Interviewer: The target is an SMI1/KNR4 family protein from Gammaproteobacteria.

Target sequence: MNLTESLELINSFFNETIEFGKEEDSSTSSSLEQEKGITLPPELKNYIDKFAPASNFYFTCIGNSLGVYAKQRLSWLMDGYNYNSASKEPIKGWRESWFIFSDEGADPIIVKLNEQEKHSKVYKAMHGAGKWEFRPIADSIGQFLVCAAATHHALCGFNLEDSIIDDRNGFNLAEEPASWLFPFIHKHASKYYEEWVSVFENSNIFPGD

Starting minibinder sequence: MSAKVIEEIKEKLEDLKELAEELKESGTPDEELQKQVKKQFRELNRLFRRHGPRNPELHDEFWELKHEIFIKLRF

Folding the sequences together gives this model.
Amino acid sequence: MNLTESLELINSFFNETIEFGKEEDSSTSSSLEQEKGITLPPELKNYIDKFAPASNFYFTCIGNSLGVYAKQRLSWLMDGYNYNSASKEPIKGWRESWFIFSDEGADPIIVKLNEQEKHSKVYKAMHGAGKWEFRPIADSIGQFLVCAAATHHALCGFNLEDSIIDDRNGFNLAEEPASWLFPFIHKHASKYYEEWVSVFENSNIFPGD
Amino acid sequence: MSAKVIEEIKEKLEDLKELAEELKESGTPDEELQKQVKKQFRELNRLFRRHGPRNPELHDEFWELKHEIFIKLRF
């Protein structure tokens, strides 16, 4: 699924204004490429040029918001990850090939620049573990955005006071959003189904295959 | 997001900013300071989740504080 198809799919269910895909502007991606003398992976460059939001965009998630960085925030100097502006010192352990474009509660979400396929896998790691252990969470930036938007829609888009039911029967998504979200993720991101929905105990009654 | 929820979030963000300054000064935060920081994060996360309509400025403030506390100060 390419970025244009992903945005069209998001627009089919998302009931809030999204600032993605407004205008093409290659100034950010060109500056990033010039500074390091590299070629960005094709999907990442296309994302930056055409799809990155004009201001930080936040998807609702269960514990923390998932923040997608504004185009102008995208940079090689990633304060808190490879540089500490409070101590004015570099932070060790961040590889130059890790390009951050999003985070969930400070857990970084990246593309690996050495991976130059047509679609960029998206990876996430936990902060505070003493080292960064990135795992794939999507096969493309487009798929990542679809899953983030779908999770947000399930939590906020069904006119419920709270879509999360946390009681004696477990931690569950309410029936109406669950009946929409679980098949949706299974259809569009089945490889990452557990990553996006396993926190909800009622997700395990949906066939994984 | 209602004006009441916006004001509640703003108050809690100010409280969290004060706690961040105490974390900078303490070096080794005591158990009470740790509990206060965790409490404020949980309350803010619930408010943003439950009141879902975006407010980018408030989200940006909270994002900066998360990074200050968890990443820059290594809390």

Designer: Every structure and outcome here is computed, and none comes from measurement.

Interviewer: What does p.Arg54Tyr/p.Trp63Thr/p.Ile71Phe do to the binder?

Designer: It is predicted to bind more weakly. Position 54 lies in a loop and the other two in helix 3. Neither this variant nor the starting sequence docks reliably, so contacts cannot explain the difference.

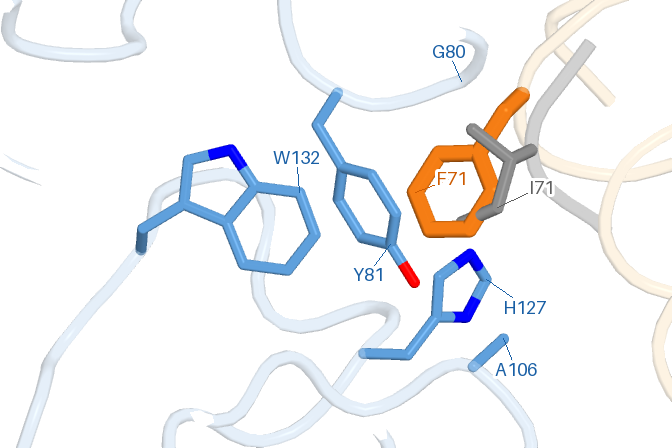
Position 71 in p.Ile71Phe, with the old side chain gray, the new one orange, and target residues including Tyr81, His127 and Trp132 blue. These views use one predicted model apiece and draw its polar contacts as dashes; the discussion ignores those that don't recur across predictions.

Interviewer: And p.Pro56Met/p.Glu64Gln/p.His67Asn, all in helix 3?

Designer: Predicted affinity falls. The variant gives up a rigid proline, a negative charge and a ring, but its placement is too uncertain to say which matters.

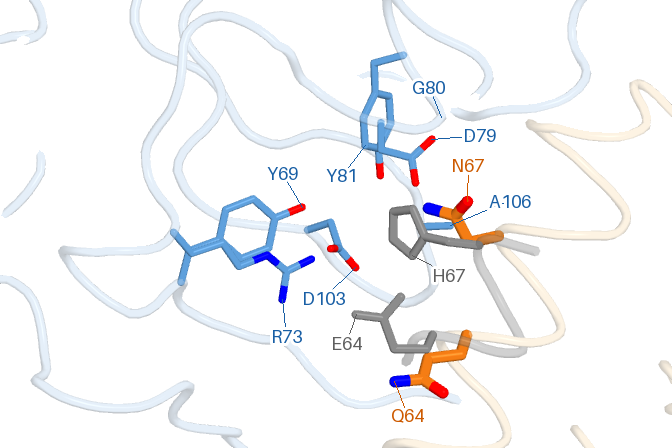
The p.His67Asn and p.Glu64Gln replacements, shown with target Arg73, Asp79, Tyr81 and Asp103.

Interviewer: What about p.Arg49His/p.Glu64His/p.Lys72Gln?

Designer: This set is predicted to be deleterious. Removing a charge from helix 2 and two from helix 3 still yields no dependable interface.

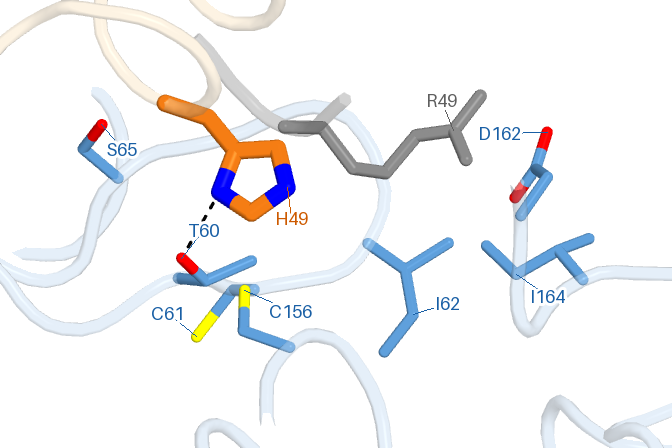
The p.Arg49His replacement, shown with target Thr60, Ile62, Asp162 and Ile164.

Interviewer: How does p.Gly52Gln/p.Ile71Leu/p.Lys72Ala fare?

Designer: It is predicted to bind more weakly. It replaces a flexible loop glycine and alters neighbouring side chains in helix 3, with the binding mode still unresolved.

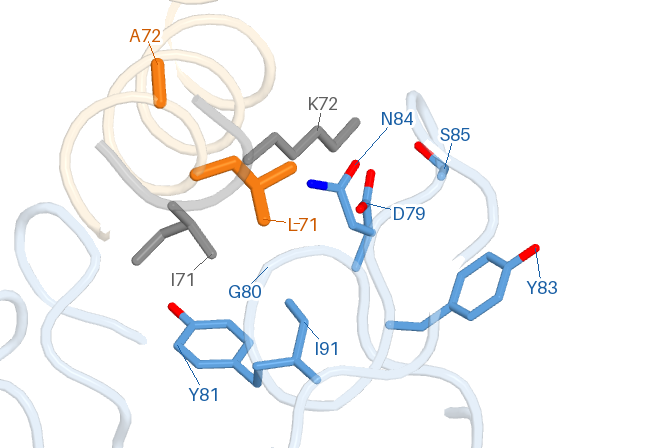
The p.Ile71Leu and p.Lys72Ala replacements, shown with target Asp79, Gly80 and Tyr81.

Interviewer: And p.Phe48Met/p.Glu64Met/p.Lys66Ala?

Designer: Predicted affinity falls. Helix 2 loses an aromatic ring and helix 3 two charges, but there are no trustworthy contacts to interpret.

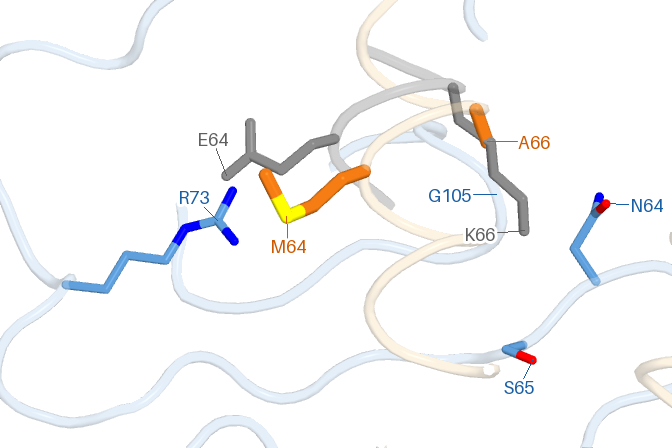
The p.Lys66Ala and p.Glu64Met replacements, shown with target Asn64, Ser65 and Arg73.

Interviewer: What comes of p.Arg50Lys/p.Arg54Trp/p.Glu64Leu?

Designer: It is predicted to be neutral, so the starting design remains the parent sequence. A pose does emerge, but binder Lys50 only grazes target Glu161, binder Trp54 brushes target Glu16, and binder Leu64 finds no consistent partner.

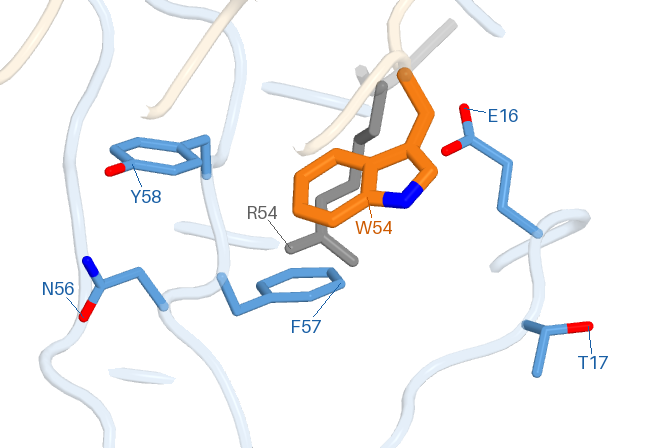
The p.Arg54Trp replacement, shown with target Glu16, Phe57 and Tyr58.

Interviewer: What does p.Arg49Phe do alone?

Designer: Predicted affinity rises sharply, and this becomes the parent sequence. Where the arginine had no reliable placement, the phenylalanine on helix 2 rests against target Thr60, Cys61, Ile62, Leu155 and Ile164. That patch is largely nonpolar, so burying a ring there plausibly anchors the binder.

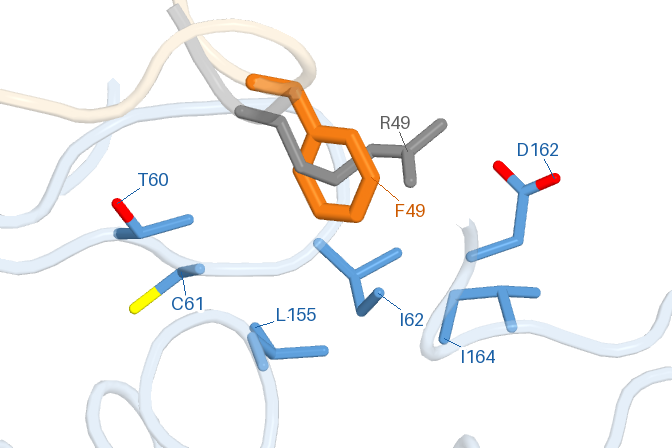
The p.Arg49Phe replacement, shown with target Thr60, Cys61, Ile62, Leu155 and Ile164.

Interviewer: Next is p.Asn45Tyr/p.Phe70Trp/p.Ile71Phe.

Designer: The variant is predicted to bind far more weakly, and the defined pose disappears. In the parent sequence, Asn45 lies against target Gly63, Phe70 against target His127, and Ile71 against target Gly80, Tyr81, Ala106 and His127. Each replacement adds bulk at an existing contact, so crowding is a reasonable guess.

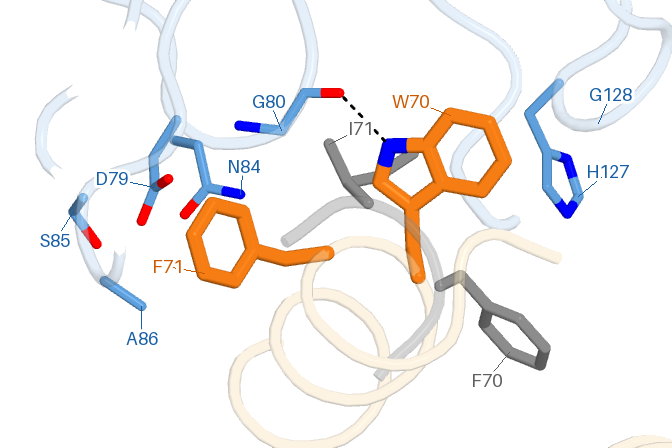
The p.Ile71Phe and p.Phe70Trp replacements, shown with target Asp79, Gly80 and His127.

Interviewer: And p.Glu64Asp/p.Lys66Ser/p.Ile71Phe?

Designer: It is predicted to be strongly deleterious, again without reliable docking. Binder Glu64 had a salt bridge to target Arg73, and binder Lys66 a hydrogen bond to target Asn64; shorter side chains may not reach. Binder Phe71 recurs in the losing variants, which casts suspicion on it, though it never appears alone.

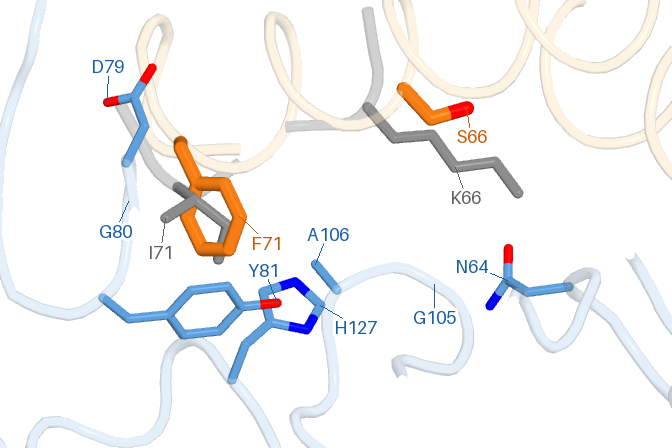
The p.Ile71Phe and p.Lys66Ser replacements, shown with target Asn64, Tyr81, Ala106 and His127.

Interviewer: What happens with p.Gly52Pro/p.Pro56Gln?

Designer: Predicted affinity rises, and both are carried forward. Binder Pro56 only skimmed target Tyr58, whereas Gln56 hydrogen-bonds to the backbone of target Asn56, although binder Asp60 loses its bond to that residue. Binder Pro52 gives up the glycine's faint contact with target Thr60 but may stiffen the loop. Either replacement could be responsible.

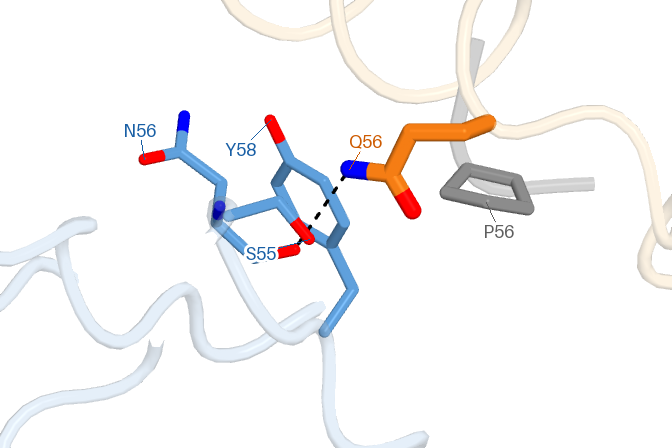
The p.Pro56Gln replacement, shown with target Ser55, Asn56 and Tyr58.

Interviewer: How about p.Phe49Arg/p.His59Leu/p.Asp60Gln?

Designer: This variant is predicted to bind more tightly and becomes the parent sequence. The pose shifts. The restored Arg49 lies along target Ile62, Gly63 and Phe171, while binder Pro52 takes over target Thr60 and Leu155 from the phenylalanine. Binder Leu59 keeps the histidine's contact with target Tyr58 and adds Thr60 and Ser65, with a backbone hydrogen bond to the serine. Binder Gln60 leans on target Tyr58 where the aspartate hydrogen-bonded to it, and binder Gln56 and His67 lose hydrogen bonds. I infer that the ring at 49 is dispensable once other residues cover the nonpolar patch.

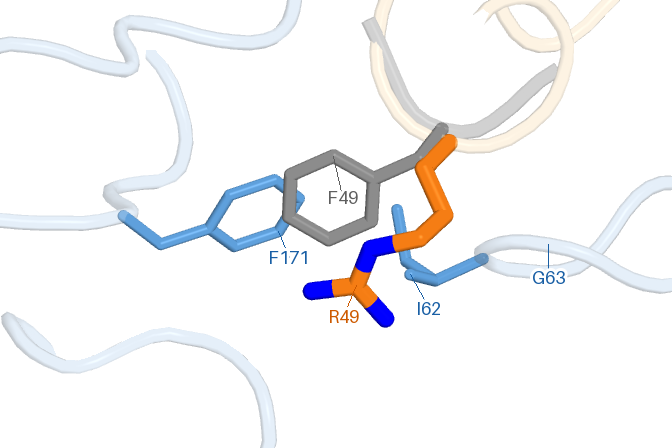
The p.Phe49Arg replacement with target Ile62, Gly63 and Phe171, the old binder overlaid on the new pose.

Interviewer: What is the effect of p.Arg50Asn/p.Trp63Asp/p.Lys66Gln?

Designer: It is predicted to be beneficial, and all three stay, though the contacts explain this poorly. Binder Asn50 loses the arginine's salt bridge to target Asp162. Binder Trp63 spread over target Tyr58, Ser65, Tyr69, Arg73 and Asp103; Asp63 keeps only Tyr58 and sits near the like charge of Asp103. Binder Gln66 retains the lysine's contacts with target Asn64 and Gly105. Meanwhile binder His67 trades target Asp103 for the backbone of Asp79, and binder Lys72 also reaches Asp79, so shedding bulk may let helix 3 settle better.

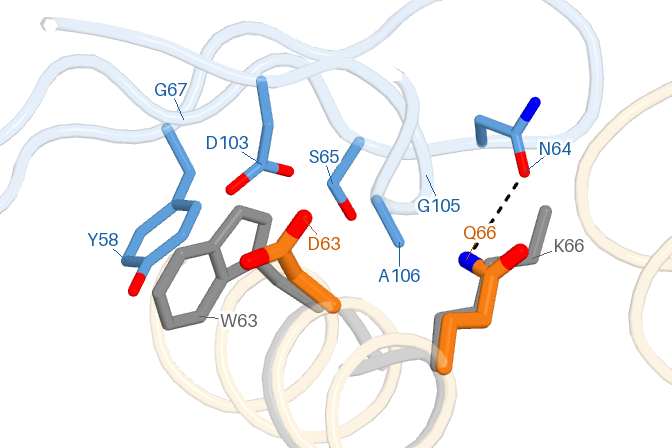
The p.Trp63Asp and p.Lys66Gln replacements, shown with target Tyr58, Asn64, Asp103 and Gly105.

Interviewer: And p.Ile71Val by itself?

Designer: Predicted affinity is essentially unchanged, and the parent sequence keeps isoleucine. The smaller valine still meets target Gly80, Tyr81 and Ala106 but misses His127, suggesting that this contact adds little.

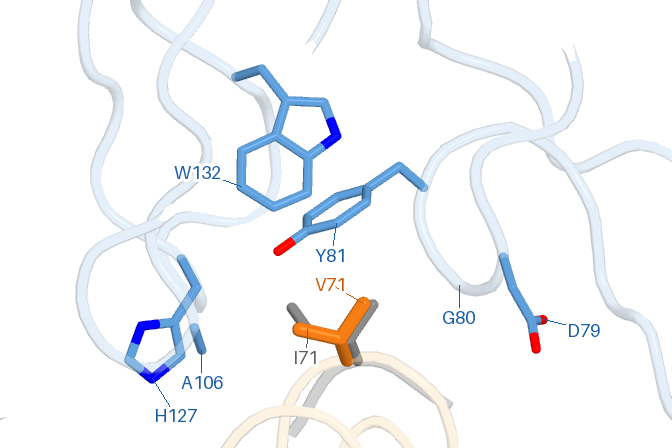
The p.Ile71Val replacement, shown with target Gly80, Tyr81, Ala106 and His127.

Interviewer: What about p.Asn50Glu/p.Asp63Asn?

Designer: The pair is predicted to be neutral and is not kept. Binder Asn63 turns the like-charge encounter with target Asp103 into a hydrogen bond. However, binder Glu50 puts a negative charge against target Asp166, which the asparagine only grazed. The effects may cancel.

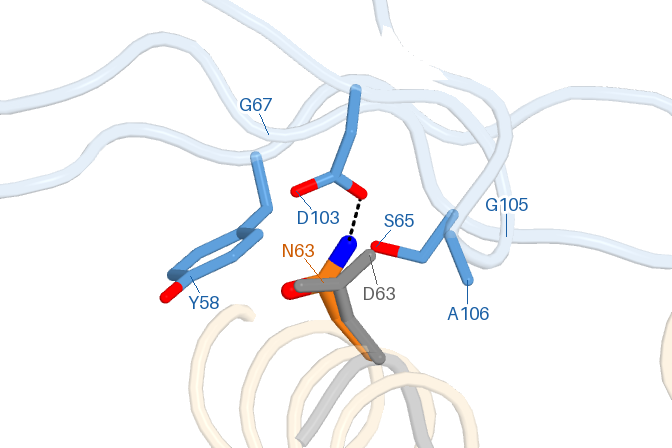
The p.Asp63Asn replacement, shown with target Tyr58, Ser65 and Asp103.

Interviewer: How does p.Leu59Phe turn out?

Designer: It is predicted to bind more weakly. The ring meets the same target Tyr58, Thr60 and Ser65, but the backbone hydrogen bond to Ser65 is gone. Binder Pro52 also leaves target Thr60, and binder His67 switches from target Asp79 back to Asp103. The larger side chain probably holds the helix away from these target strands.

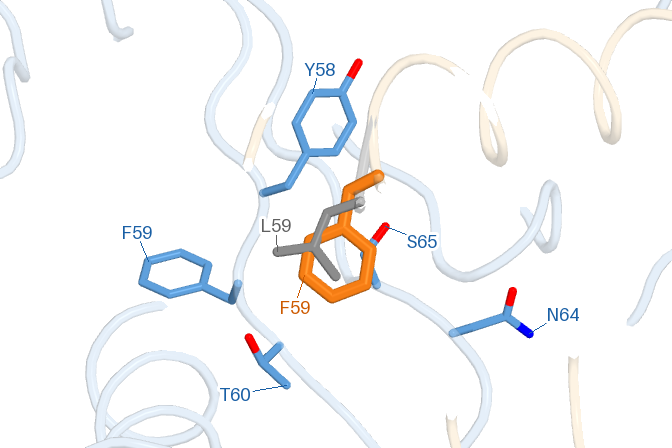
The p.Leu59Phe replacement, shown with target Tyr58, Thr60 and Ser65.

Interviewer: And p.Arg49Tyr/p.Asp63Val/p.Glu64His?

Designer: Predicted affinity falls steeply, and the contacts barely show why. Binder Tyr49 keeps the arginine's partners, Val63 adds target Ser65 to Tyr58, and His64 loses only the glutamate's light touch on target Tyr58. Valine is a poor helix former and the charges change, but no single cause can be isolated.

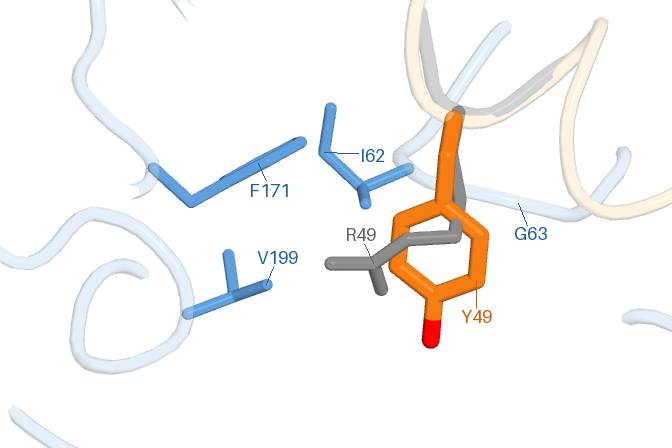
The p.Arg49Tyr replacement, shown with target Ile62, Gly63 and Phe171.

Interviewer: What does p.Phe48Leu/p.Phe62Ala/p.Lys72Ala do?

Designer: It is predicted to be deleterious. Binder Leu48 still meets target Gly63, and position 62 was only marginally in contact, but Ala72 forfeits the lysine's salt bridge to target Asp79. Binder Phe70 also displaces Ile71 from target Gly80, Tyr81 and Ala106. The lost charge pair may matter, as may the support both phenylalanines could give the binder's fold.

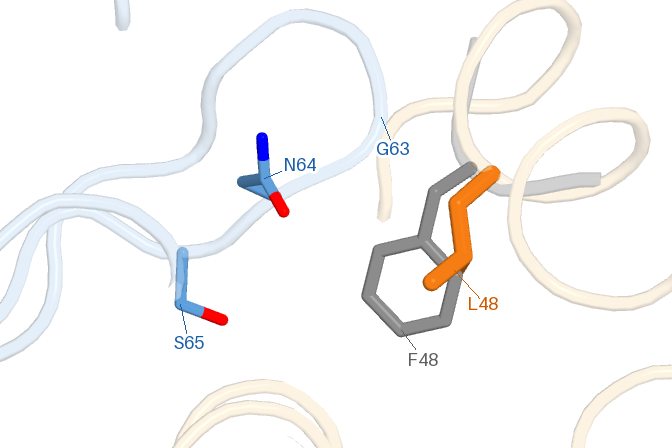
The p.Phe48Leu replacement, shown with target Gly63, Asn64 and Ser65.

Interviewer: Which design is best overall?

Designer: The one carrying p.Arg50Asn/p.Gly52Pro/p.Pro56Gln/p.His59Leu/p.Asp60Gln/p.Trp63Asp/p.Lys66Gln. It is predicted to bind far more tightly than the start, with a confidently modelled interface.

Final sequence: MSAKVIEEIKEKLEDLKELAEELKESGTPDEELQKQVKKQFRELNRLFRNHPPRNQELLQEFDELQHEIFIKLRF

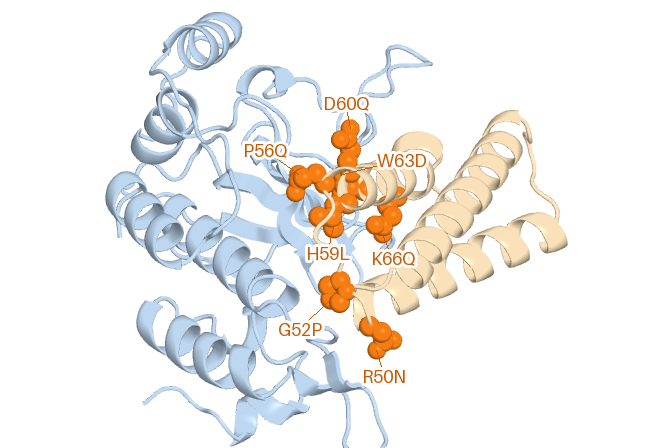
The final complex, with the target pale blue, the binder pale orange, and side chains differing from the start as orange spheres.

Interviewer: So what does this target want from a binder?

Designer: The predictions favor nonpolar cover for target Thr60, Leu155 and Ile164, supplied first by binder Phe49 and, after the pose shifts, by Pro52. Against target Tyr58, Thr60 and Ser65, they favor leucine at binder position 59, compact enough to permit a backbone hydrogen bond. At binder position 71, isoleucine or valine suits target Gly80, Tyr81 and Ala106.

Polar contacts surround these, though none is tested alone. Binder Gln56 bonds to the backbone of target Tyr58, Gln66 to target Asn64, and His67 to the backbone of target Asp79. Binder Arg54 and Lys72 form salt bridges with target Glu16 and Asp79.

The clearest thing to avoid is phenylalanine at binder position 59. More tentatively, the predictions disfavor bulkier rings at 70 and 71, and stripping the charge from 72. Binder Asp63 remains beside target Asp103, and asparagine there is a plausible alternative with no isolated benefit.